Nanobody variants against a bacterial HTH marR-type domain-containing protein

The surface covered by this binder consists of one face of a helix, a neighbouring strand with its flanking loops, and an arginine and a tyrosine from a helix further along the chain. It mixes charged and polar side chains with nonpolar patches and exposed backbone. The target is a bacterial HTH marR-type domain-containing protein, possibly a single domain of it, and the binder is a nanobody (VHH) of 124 residues.

Target sequence: MKALNIGIMPREQFQRRALLIASGKLKPKRDEPKIWFGSIKSLSQVLSEQNMLLLKLICEHQPETLMELAELSGRHRGNLSRTLKTMERYGIVELKRQRHTIKPIAKASQFTIHYDIHCA

Starting binder sequence: EVQLVESGGGVVQPGGSLRLSCAASGFTISRYAMYWYRQAAGIERELIAAIITGGTTGYVDSVKGRFTISRDNSENTMYLQMNSLRAEDTGLYYCARETFDSGANRLDNYVSSWGQGTLVTVSS

Predicted starting complex, target first:
Amino acid sequence: MKALNIGIMPREQFQRRALLIASGKLKPKRDEPKIWFGSIKSLSQVLSEQNMLLLKLICEHQPETLMELAELSGRHRGNLSRTLKTMERYGIVELKRQRHTIKPIAKASQFTIHYDIHCA
Amino acid sequence: EVQLVESGGGVVQPGGSLRLSCAASGFTISRYAMYWYRQAAGIERELIAAIITGGTTGYVDSVKGRFTISRDNSENTMYLQMNSLRAEDTGLYYCARETFDSGANRLDNYVSSWGQGTLVTVSS
Repeated sequence: MKALNIGIMPREQFQRRALLIASGKLKPKRDEPKIWFGSIKSLSQVLSEQNMLLLKLICEHQPETLMELAELSGRHRGNLSRTLKTMERYGIVELKRQRHTIKPIAKASQFTIHYDIHCA
Repeated sequence: EVQLVESGGGVVQPGGSLRLSCAASGFTISRYAMYWYRQAAGIERELIAAIITGGTTGYVDSVKGRFTISRDNSENTMYLQMNSLRAEDTGLYYCARETFDSGANRLDNYVSSWGQGTLVTVSS
């Protein structure tokens, strides 16, 4: 598994950066994060301690179904599904559909956080 | 469900024009920054035009003055008008929305699948 590069940048700043790139005034580096959270708070809601423990359970136990993961984690299946869908959106897990079940697969186990406060 | 569908590509001679469309569903396009990318063979996708919330636009130098990004909010559709086309404009063209869901942005959808795009071929 590869480390996932995540950045933090306010939405308005992100939009202006996109405009500068399109205007040719800024050239993004190849290794920059692909996902940018608007704040530390927003990032912490996805990379919470509870969600990282859940990811560790997936990585270590490799459950075959969400039901098995619910038993391992002690979480209700509905809350688990919502959390996993959010993590899938950001490439942290994959939800592989099988015949009548969904297998959660860990896609990241290390995170690099890029945050620049842009001191003048 | 958020969907973006590109269309309007085709084969055109140098100096010709095409208008690409990006039909959006599941969100209101005026509430998000919107982007056009292109990918020539053997090259990574590049951002070529952006329109941010509020309507300010930006273009890379290679297309500035020739390409125009716009939105039609009544049709929930973004456009790329391409004039004075050149051979180096040949490639797959993708639209993208800023991903401002759950408090995060993405300049492009690196971790989600890209659509097939719309192919523009400029040849004599």

All structures and binding effects here are computed, not measured. Numbering runs sequentially along each chain and follows no antibody scheme. Each round mutates the binder and compares the variant with the template, meaning the best design so far.

Round 1. The model suggests that p.Ile52Thr in CDR2 and p.Asn105Gly in CDR3 together leave affinity for the target far higher than before. Binder Ile52 lies against target Gln15 and Leu19. The threonine stays on Gln15 and hydrogen-bonds to target Glu12, which also gains bonds from binder Thr53, Gly54 and Thr56. Gly105 gives up the asparagine's contact with target Phe14 but keeps the backbone bond to target Trp36. The new polar network, the flexibility of glycine or both may be responsible. Both mutations enter the template.

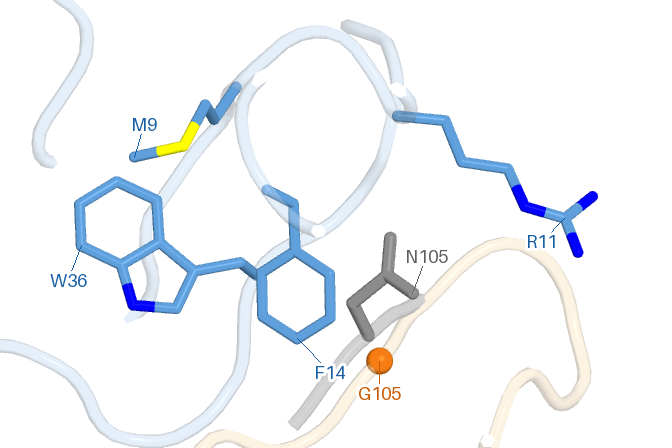
Close-up of p.Asn105Gly, with the old side chain in gray, the new residue in orange and target Met9, Arg11, Phe14 and Trp36 in blue. Each close-up shows one of several predicted models, with close polar atoms joined by dashes; the text counts only contacts that most of the models share.

Round 2. Predicted binding after p.Thr56Asp in CDR2 and p.Glu98Ser in CDR3 is far worse than that of the template. In the template, Thr56 hydrogen-bonds to target Glu12 and Arg16, while Glu98 forms a salt bridge with target Arg11 and a hydrogen bond with target Gln15. The variant cannot be placed reliably on the target. Serine probably cannot replace the glutamate's reach and charge, and aspartate may repel Glu12. Neither mutation is kept.

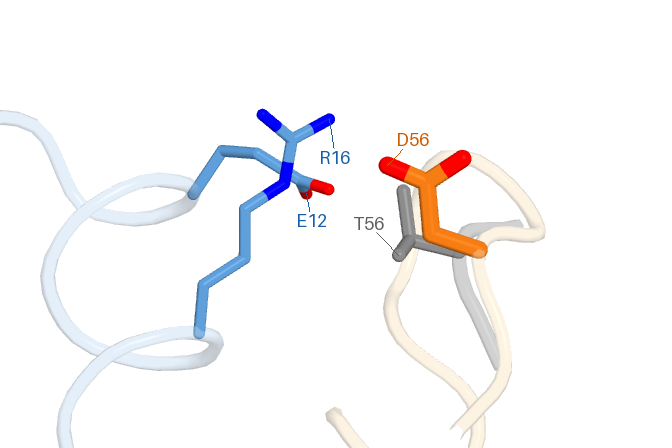
The p.Thr56Asp site beside target Glu12 and Arg16, with the variant laid onto the template's pose.

Round 3. The binder is modified by p.Ser102Ile in CDR3, and its computed affinity falls sharply. Ser102 rests against target Tyr90, whereas the variant has no dependable binding geometry. A bulky, branched, nonpolar side chain may fit poorly in this part of the loop. The template keeps its serine.

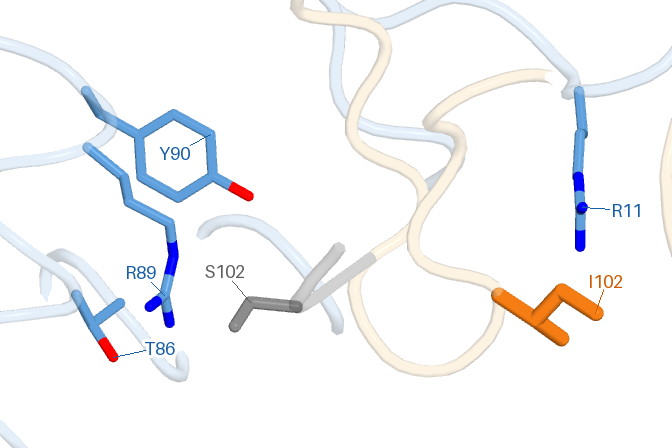
The p.Ser102Ile variant overlaid on the template's pose, near target Arg11, Thr86, Arg89 and Tyr90.

Round 4. The model says that p.Tyr32Phe in CDR1 with p.Arg106Phe in CDR3 greatly weakens the interface. Either ring at binder position 32 only grazes target Arg11. Binder Arg106 leans on target Ile35 and hydrogen-bonds to the backbone of target Arg89. Phenylalanine cannot make that bond and merely brushes target Phe14, Lys34, Ile35 and Tyr90. Binder Thr52 and Thr53 also lose their bonds to target Glu12. The contacts point toward position 106, although its effect is not isolated. The template is unchanged.

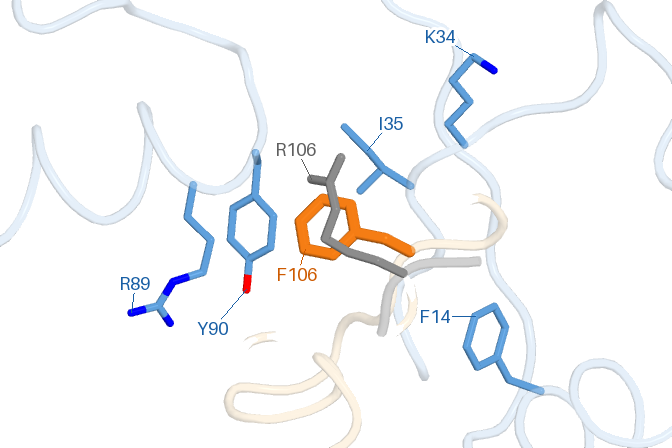
The p.Arg106Phe site among target Phe14, Lys34, Ile35, Arg89 and Tyr90.

Round 5. Of the template and the CDR3 variant p.Tyr110Leu, the better predicted binder is the variant. Tyrosine meets only Ala22 on the target helix, while leucine sits against Ala18, Ile21 and Ala22. An aliphatic side chain appears to match this nonpolar patch better than a large, flat ring. Binder Phe100 also gains a backbone hydrogen bond to target Arg11 and contacts with target Phe14 and Gly38, though CDR2 loses contacts with target Glu12. Leu110 is carried forward.

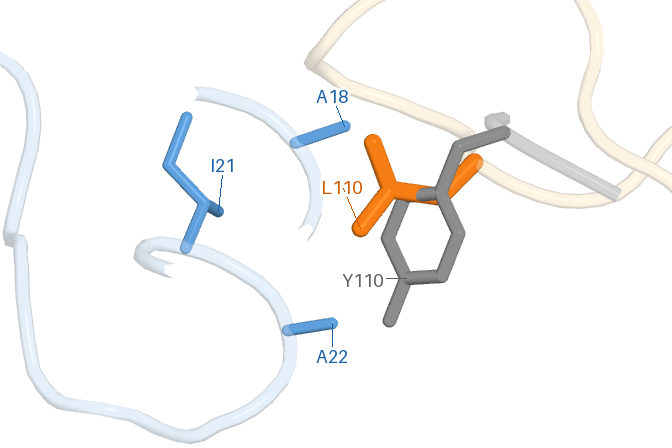
Close-up of p.Tyr110Leu with target Ala18, Ile21 and Ala22.

Round 6. For p.Glu98His, the predicted consequence for complex formation is a large loss. The glutamate's salt bridge to target Arg11 and hydrogen bond to target Gln15 disappear, and histidine only skims target Phe14 and Gln15. Binder Arg31 also loses its backbone bond to Arg11. New contacts, including a salt bridge from binder Asp61 to target Lys25, apparently cannot make up for the missing carboxylate. Glu98 stays.

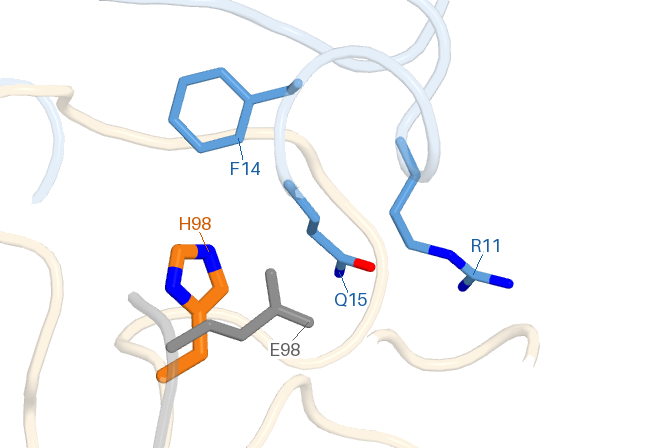
Close-up of p.Glu98His with target Arg11, Phe14 and Gln15.

Round 7. The model suggests that p.Phe100Met and p.Ala104Val, both in CDR3, leave affinity far lower than before. Methionine still reaches target Arg11 and Phe14, but the contacts with target Phe37 and Gly38 and the backbone bond to Arg11 are gone. Valine touches target Phe37 and Tyr90, just as alanine does. Losing the broad aromatic ring is a plausible cause, and the valine's bulk may add to it. Both mutations are dropped.

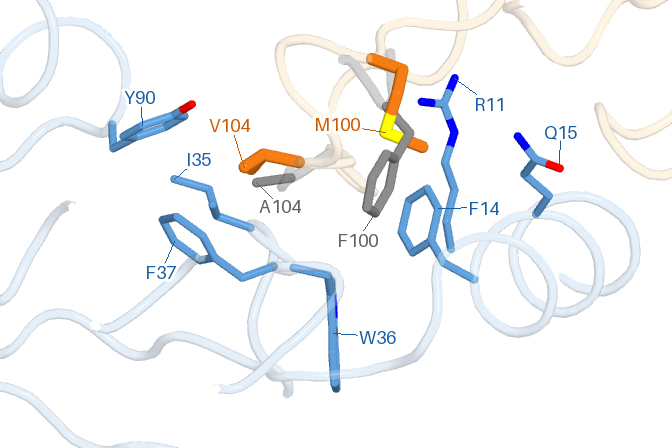
The p.Phe100Met and p.Ala104Val sites with target Arg11, Phe14, Gln15, Ile35, Trp36, Phe37 and Tyr90.

Round 8. Modelled binding after p.Gly105Thr is worse than that of the template. Threonine preserves the backbone bond to target Trp36 and adds a contact with target Phe14. Meanwhile, binder Phe100 loses its own contact with Phe14 and its backbone bond to target Arg11. A side chain here may compete with Phe100 for room, which would also fit the asparagine of the starting design. Gly105 is retained.

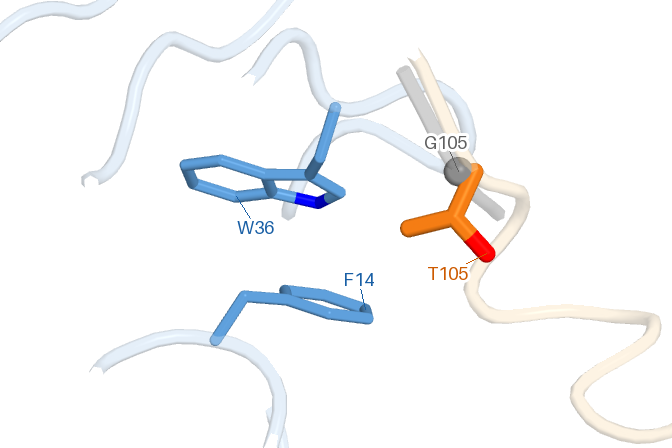
The p.Gly105Thr site next to target Phe14 and Trp36.

Round 9. The binder receives p.Thr52Leu and p.Glu98Phe, and its expected affinity drops steeply. Both original residues touch target Gln15, and Glu98 also pairs with target Arg11. No trustworthy arrangement of the variant complex emerges. Putting a large nonpolar ring in place of the carboxylate is a likely problem, while the leucine's share is unknown. The template stands.

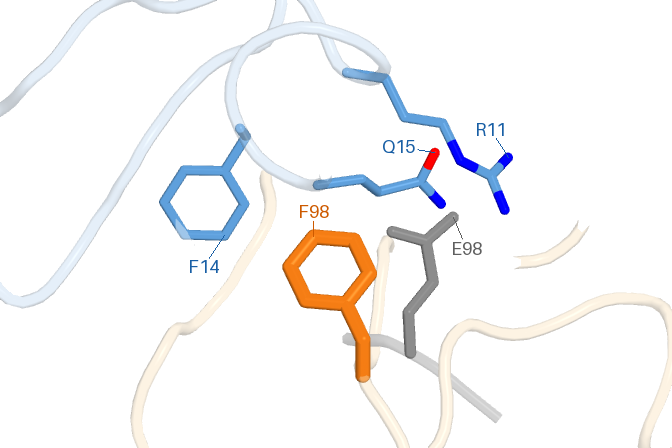
Close-up of p.Glu98Phe with target Arg11, Phe14 and Gln15.

Round 10. According to the model, p.Glu98Gln weakens the interface severely. Glutamine is about the size of glutamate and keeps both the contact and the hydrogen bond with target Gln15, but it forms no salt bridge with target Arg11. Binder Phe100 also loses its backbone bond to Arg11 and its contact with target Phe14. So large an effect from so similar a residue suggests that the negative charge itself matters. The template keeps Glu98.

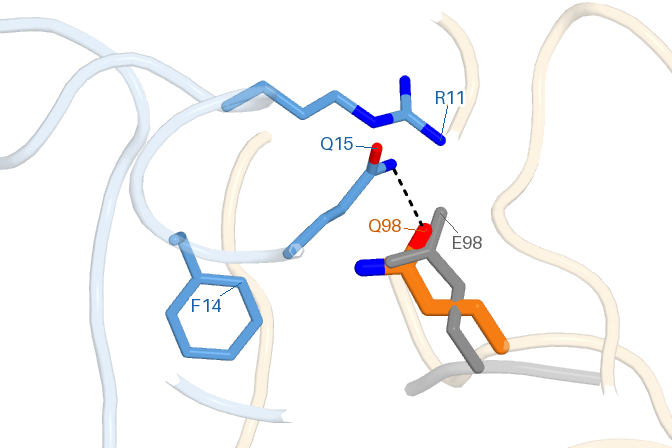
The p.Glu98Gln site beside target Arg11, Phe14 and Gln15.

Round 11. Between the template and the variant with p.Ala33Gly in CDR1 and p.Asp108Ser in CDR3, the better predicted binder is the template, by a wide margin. Ala33 sits against target Gln15 and Asp108 against target Lys34, and their smaller replacements hardly reach these partners. Binder Leu107 also loses its backbone bond to Lys34 and its contact with target Ala18. Either shortening could loosen the fit, and neither is carried forward.

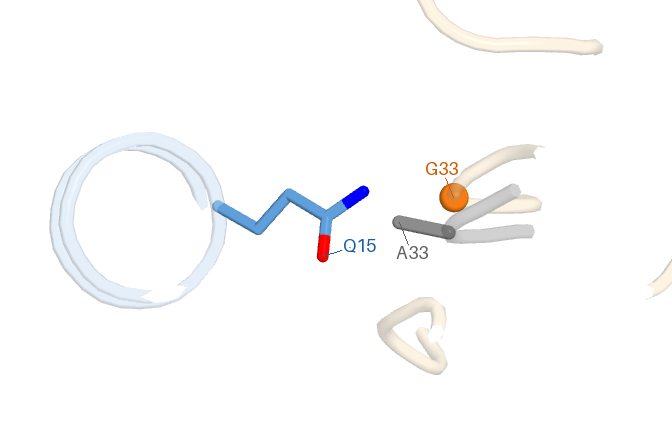
Close-up of p.Ala33Gly with target Gln15.

Round 12. The computed consequence of p.Ser102Asp with p.Ala104Val is a loss in binding. Ser102 only lightly touches target Arg89 and Tyr90 in this template, and aspartate forms a salt bridge with Arg89. Valine again keeps the alanine's partners, target Phe37 and Tyr90. However, binder Phe100 loses its backbone bond to target Arg11 and its contact with target Gly38. The same losses accompany valine in round 7, where position 100 is itself mutated. Valine may shift the loop, but neither round tests it alone. The template is unchanged.

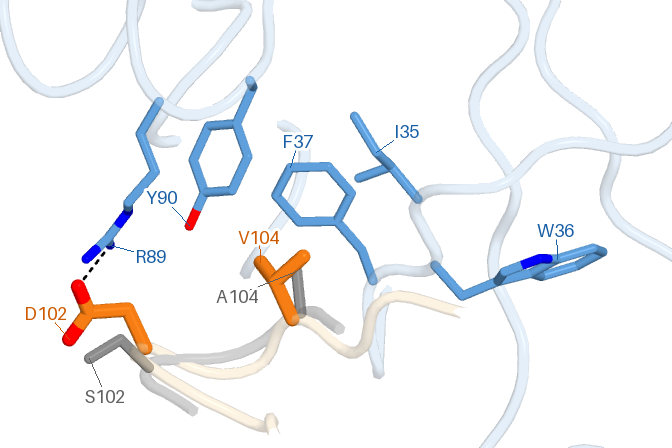
The p.Ala104Val and p.Ser102Asp sites with target Ile35, Trp36, Phe37, Arg89 and Tyr90.

Round 13. The model suggests that p.Gly103Asp and p.Arg106Lys in CDR3 leave affinity much lower than before. Aspartate keeps the backbone bond to target Gly38 and adds a contact with target Phe37. Lysine trades the arginine's contact with target Ile35 for a bond to the backbone of target Arg89, and binder Leu107 parts from target Arg17. These contacts do not explain so large a drop, though the loop may need a backbone shape that comes most easily to glycine. Neither mutation is kept.

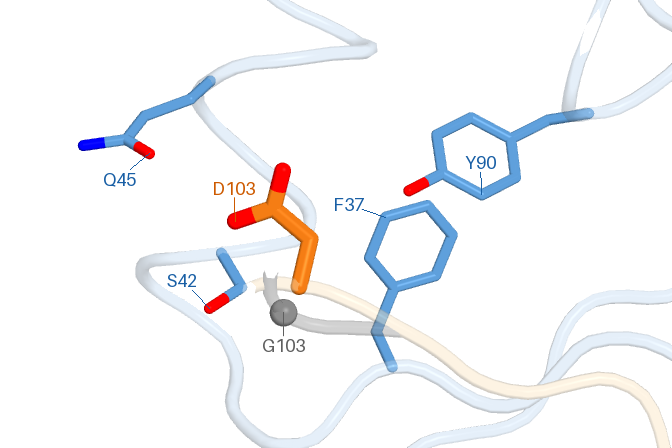
Close-up of p.Gly103Asp with target Phe37, Ser42, Gln45 and Tyr90.

Round 14. Predicted binding after p.Phe100Ile is weaker than that of the template. Phenylalanine spans target Arg11, Phe14, Phe37 and Gly38, whereas isoleucine touches only Arg11 and lacks the backbone bond to it. Binder Leu107 and Leu110 lose contact with target Arg17 and Ala18, respectively, although binder Asp101 gains a salt bridge to target Arg89. As with methionine, a side chain without the ring seems unable to bridge the target's helix and strand. Phe100 stays.

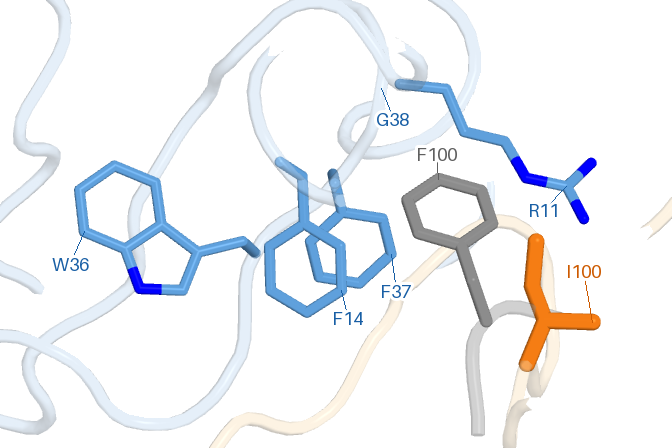
The p.Phe100Ile site among target Arg11, Phe14, Trp36, Phe37 and Gly38.

Round 15. The binder is modified by p.Thr52Ile and p.Gly58Asp in CDR2, and its predicted affinity rises. Isoleucine, the starting residue at 52, lies against target Gln15 as threonine does, and position 58 only brushes target Leu19 before and after. Binder Tyr35 gains a contact with Leu19, while binder Thr53 loses a backbone bond to Gln15. These small shifts do not clearly explain the gain. Both mutations join the template.

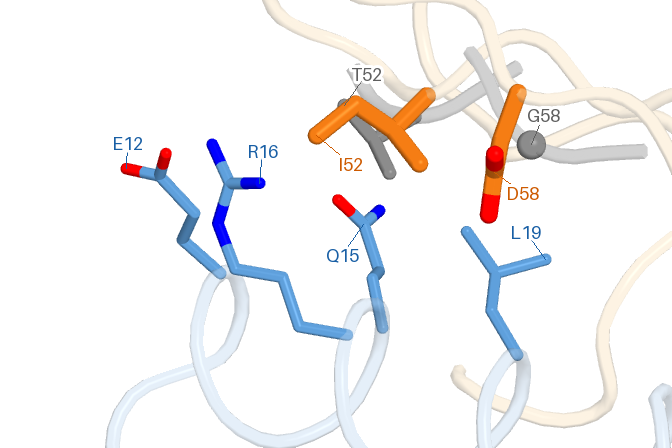
The p.Thr52Ile and p.Gly58Asp sites with target Glu12, Gln15, Arg16 and Leu19.

Round 16. The model says that p.Tyr32Asp weakens the interface. Tyrosine makes only glancing contact with target Arg11, and aspartate forms a salt bridge with it. Binder Thr53 no longer rests against target Gln15, while binder Ile52 gains target Leu19. The contacts leave the result unexplained, but another acid may add little when binder Glu98 already pairs with Arg11, and the ring may help to shape CDR1. Tyr32 is retained.

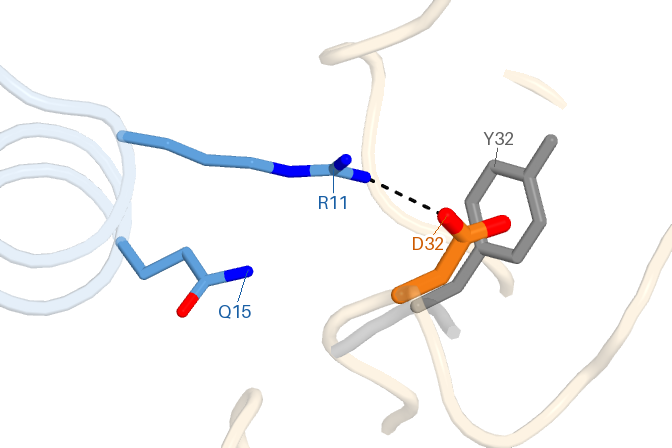
Close-up of p.Tyr32Asp with target Arg11 and Gln15.

The best design overall is the template from round 15, which has a confidently modelled interface and is predicted to bind far better than the start. It differs from the start by p.Gly58Asp, p.Asn105Gly and p.Tyr110Leu, with position 52 back at isoleucine.

Final binder sequence: EVQLVESGGGVVQPGGSLRLSCAASGFTISRYAMYWYRQAAGIERELIAAIITGGTTDYVDSVKGRFTISRDNSENTMYLQMNSLRAEDTGLYYCARETFDSGAGRLDNLVSSWGQGTLVTVSS

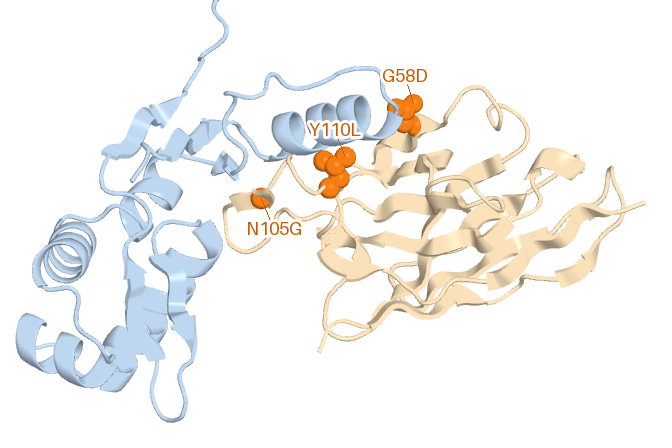
The whole final complex, with the target in pale blue, the binder in pale orange and the side chains that differ from the start as orange spheres.

The predictions favor a binder whose CDR3 carries most of the interface. Single mutations give the clearest preferences: a negatively charged glutamate at 98 for target Arg11 and Gln15, an aromatic phenylalanine at 100 between the target's helix and strand, and an aliphatic leucine at 110 over target Ala18, Ile21 and Ala22. The predictions also favor small residues from binder position 102 to 105, where the loop bonds to the backbone of target Trp36 and Gly38. That evidence is direct for Ser102 and Gly105 and comes from paired mutations for Gly103 and Ala104. Binder Leu107 touches both helix and strand, though no variant tests it.

Paired mutations also support keeping binder Ala33, Arg106 and Asp108, which meet target Gln15, Ile35 and Lys34, respectively, and they favor Ile52 together with Asp58. The predictions argue against removing the charge at binder position 98, replacing the rings at 32 and 100, or adding bulk from 102 to 105. New salt bridges around this core do not by themselves signal better predicted binding.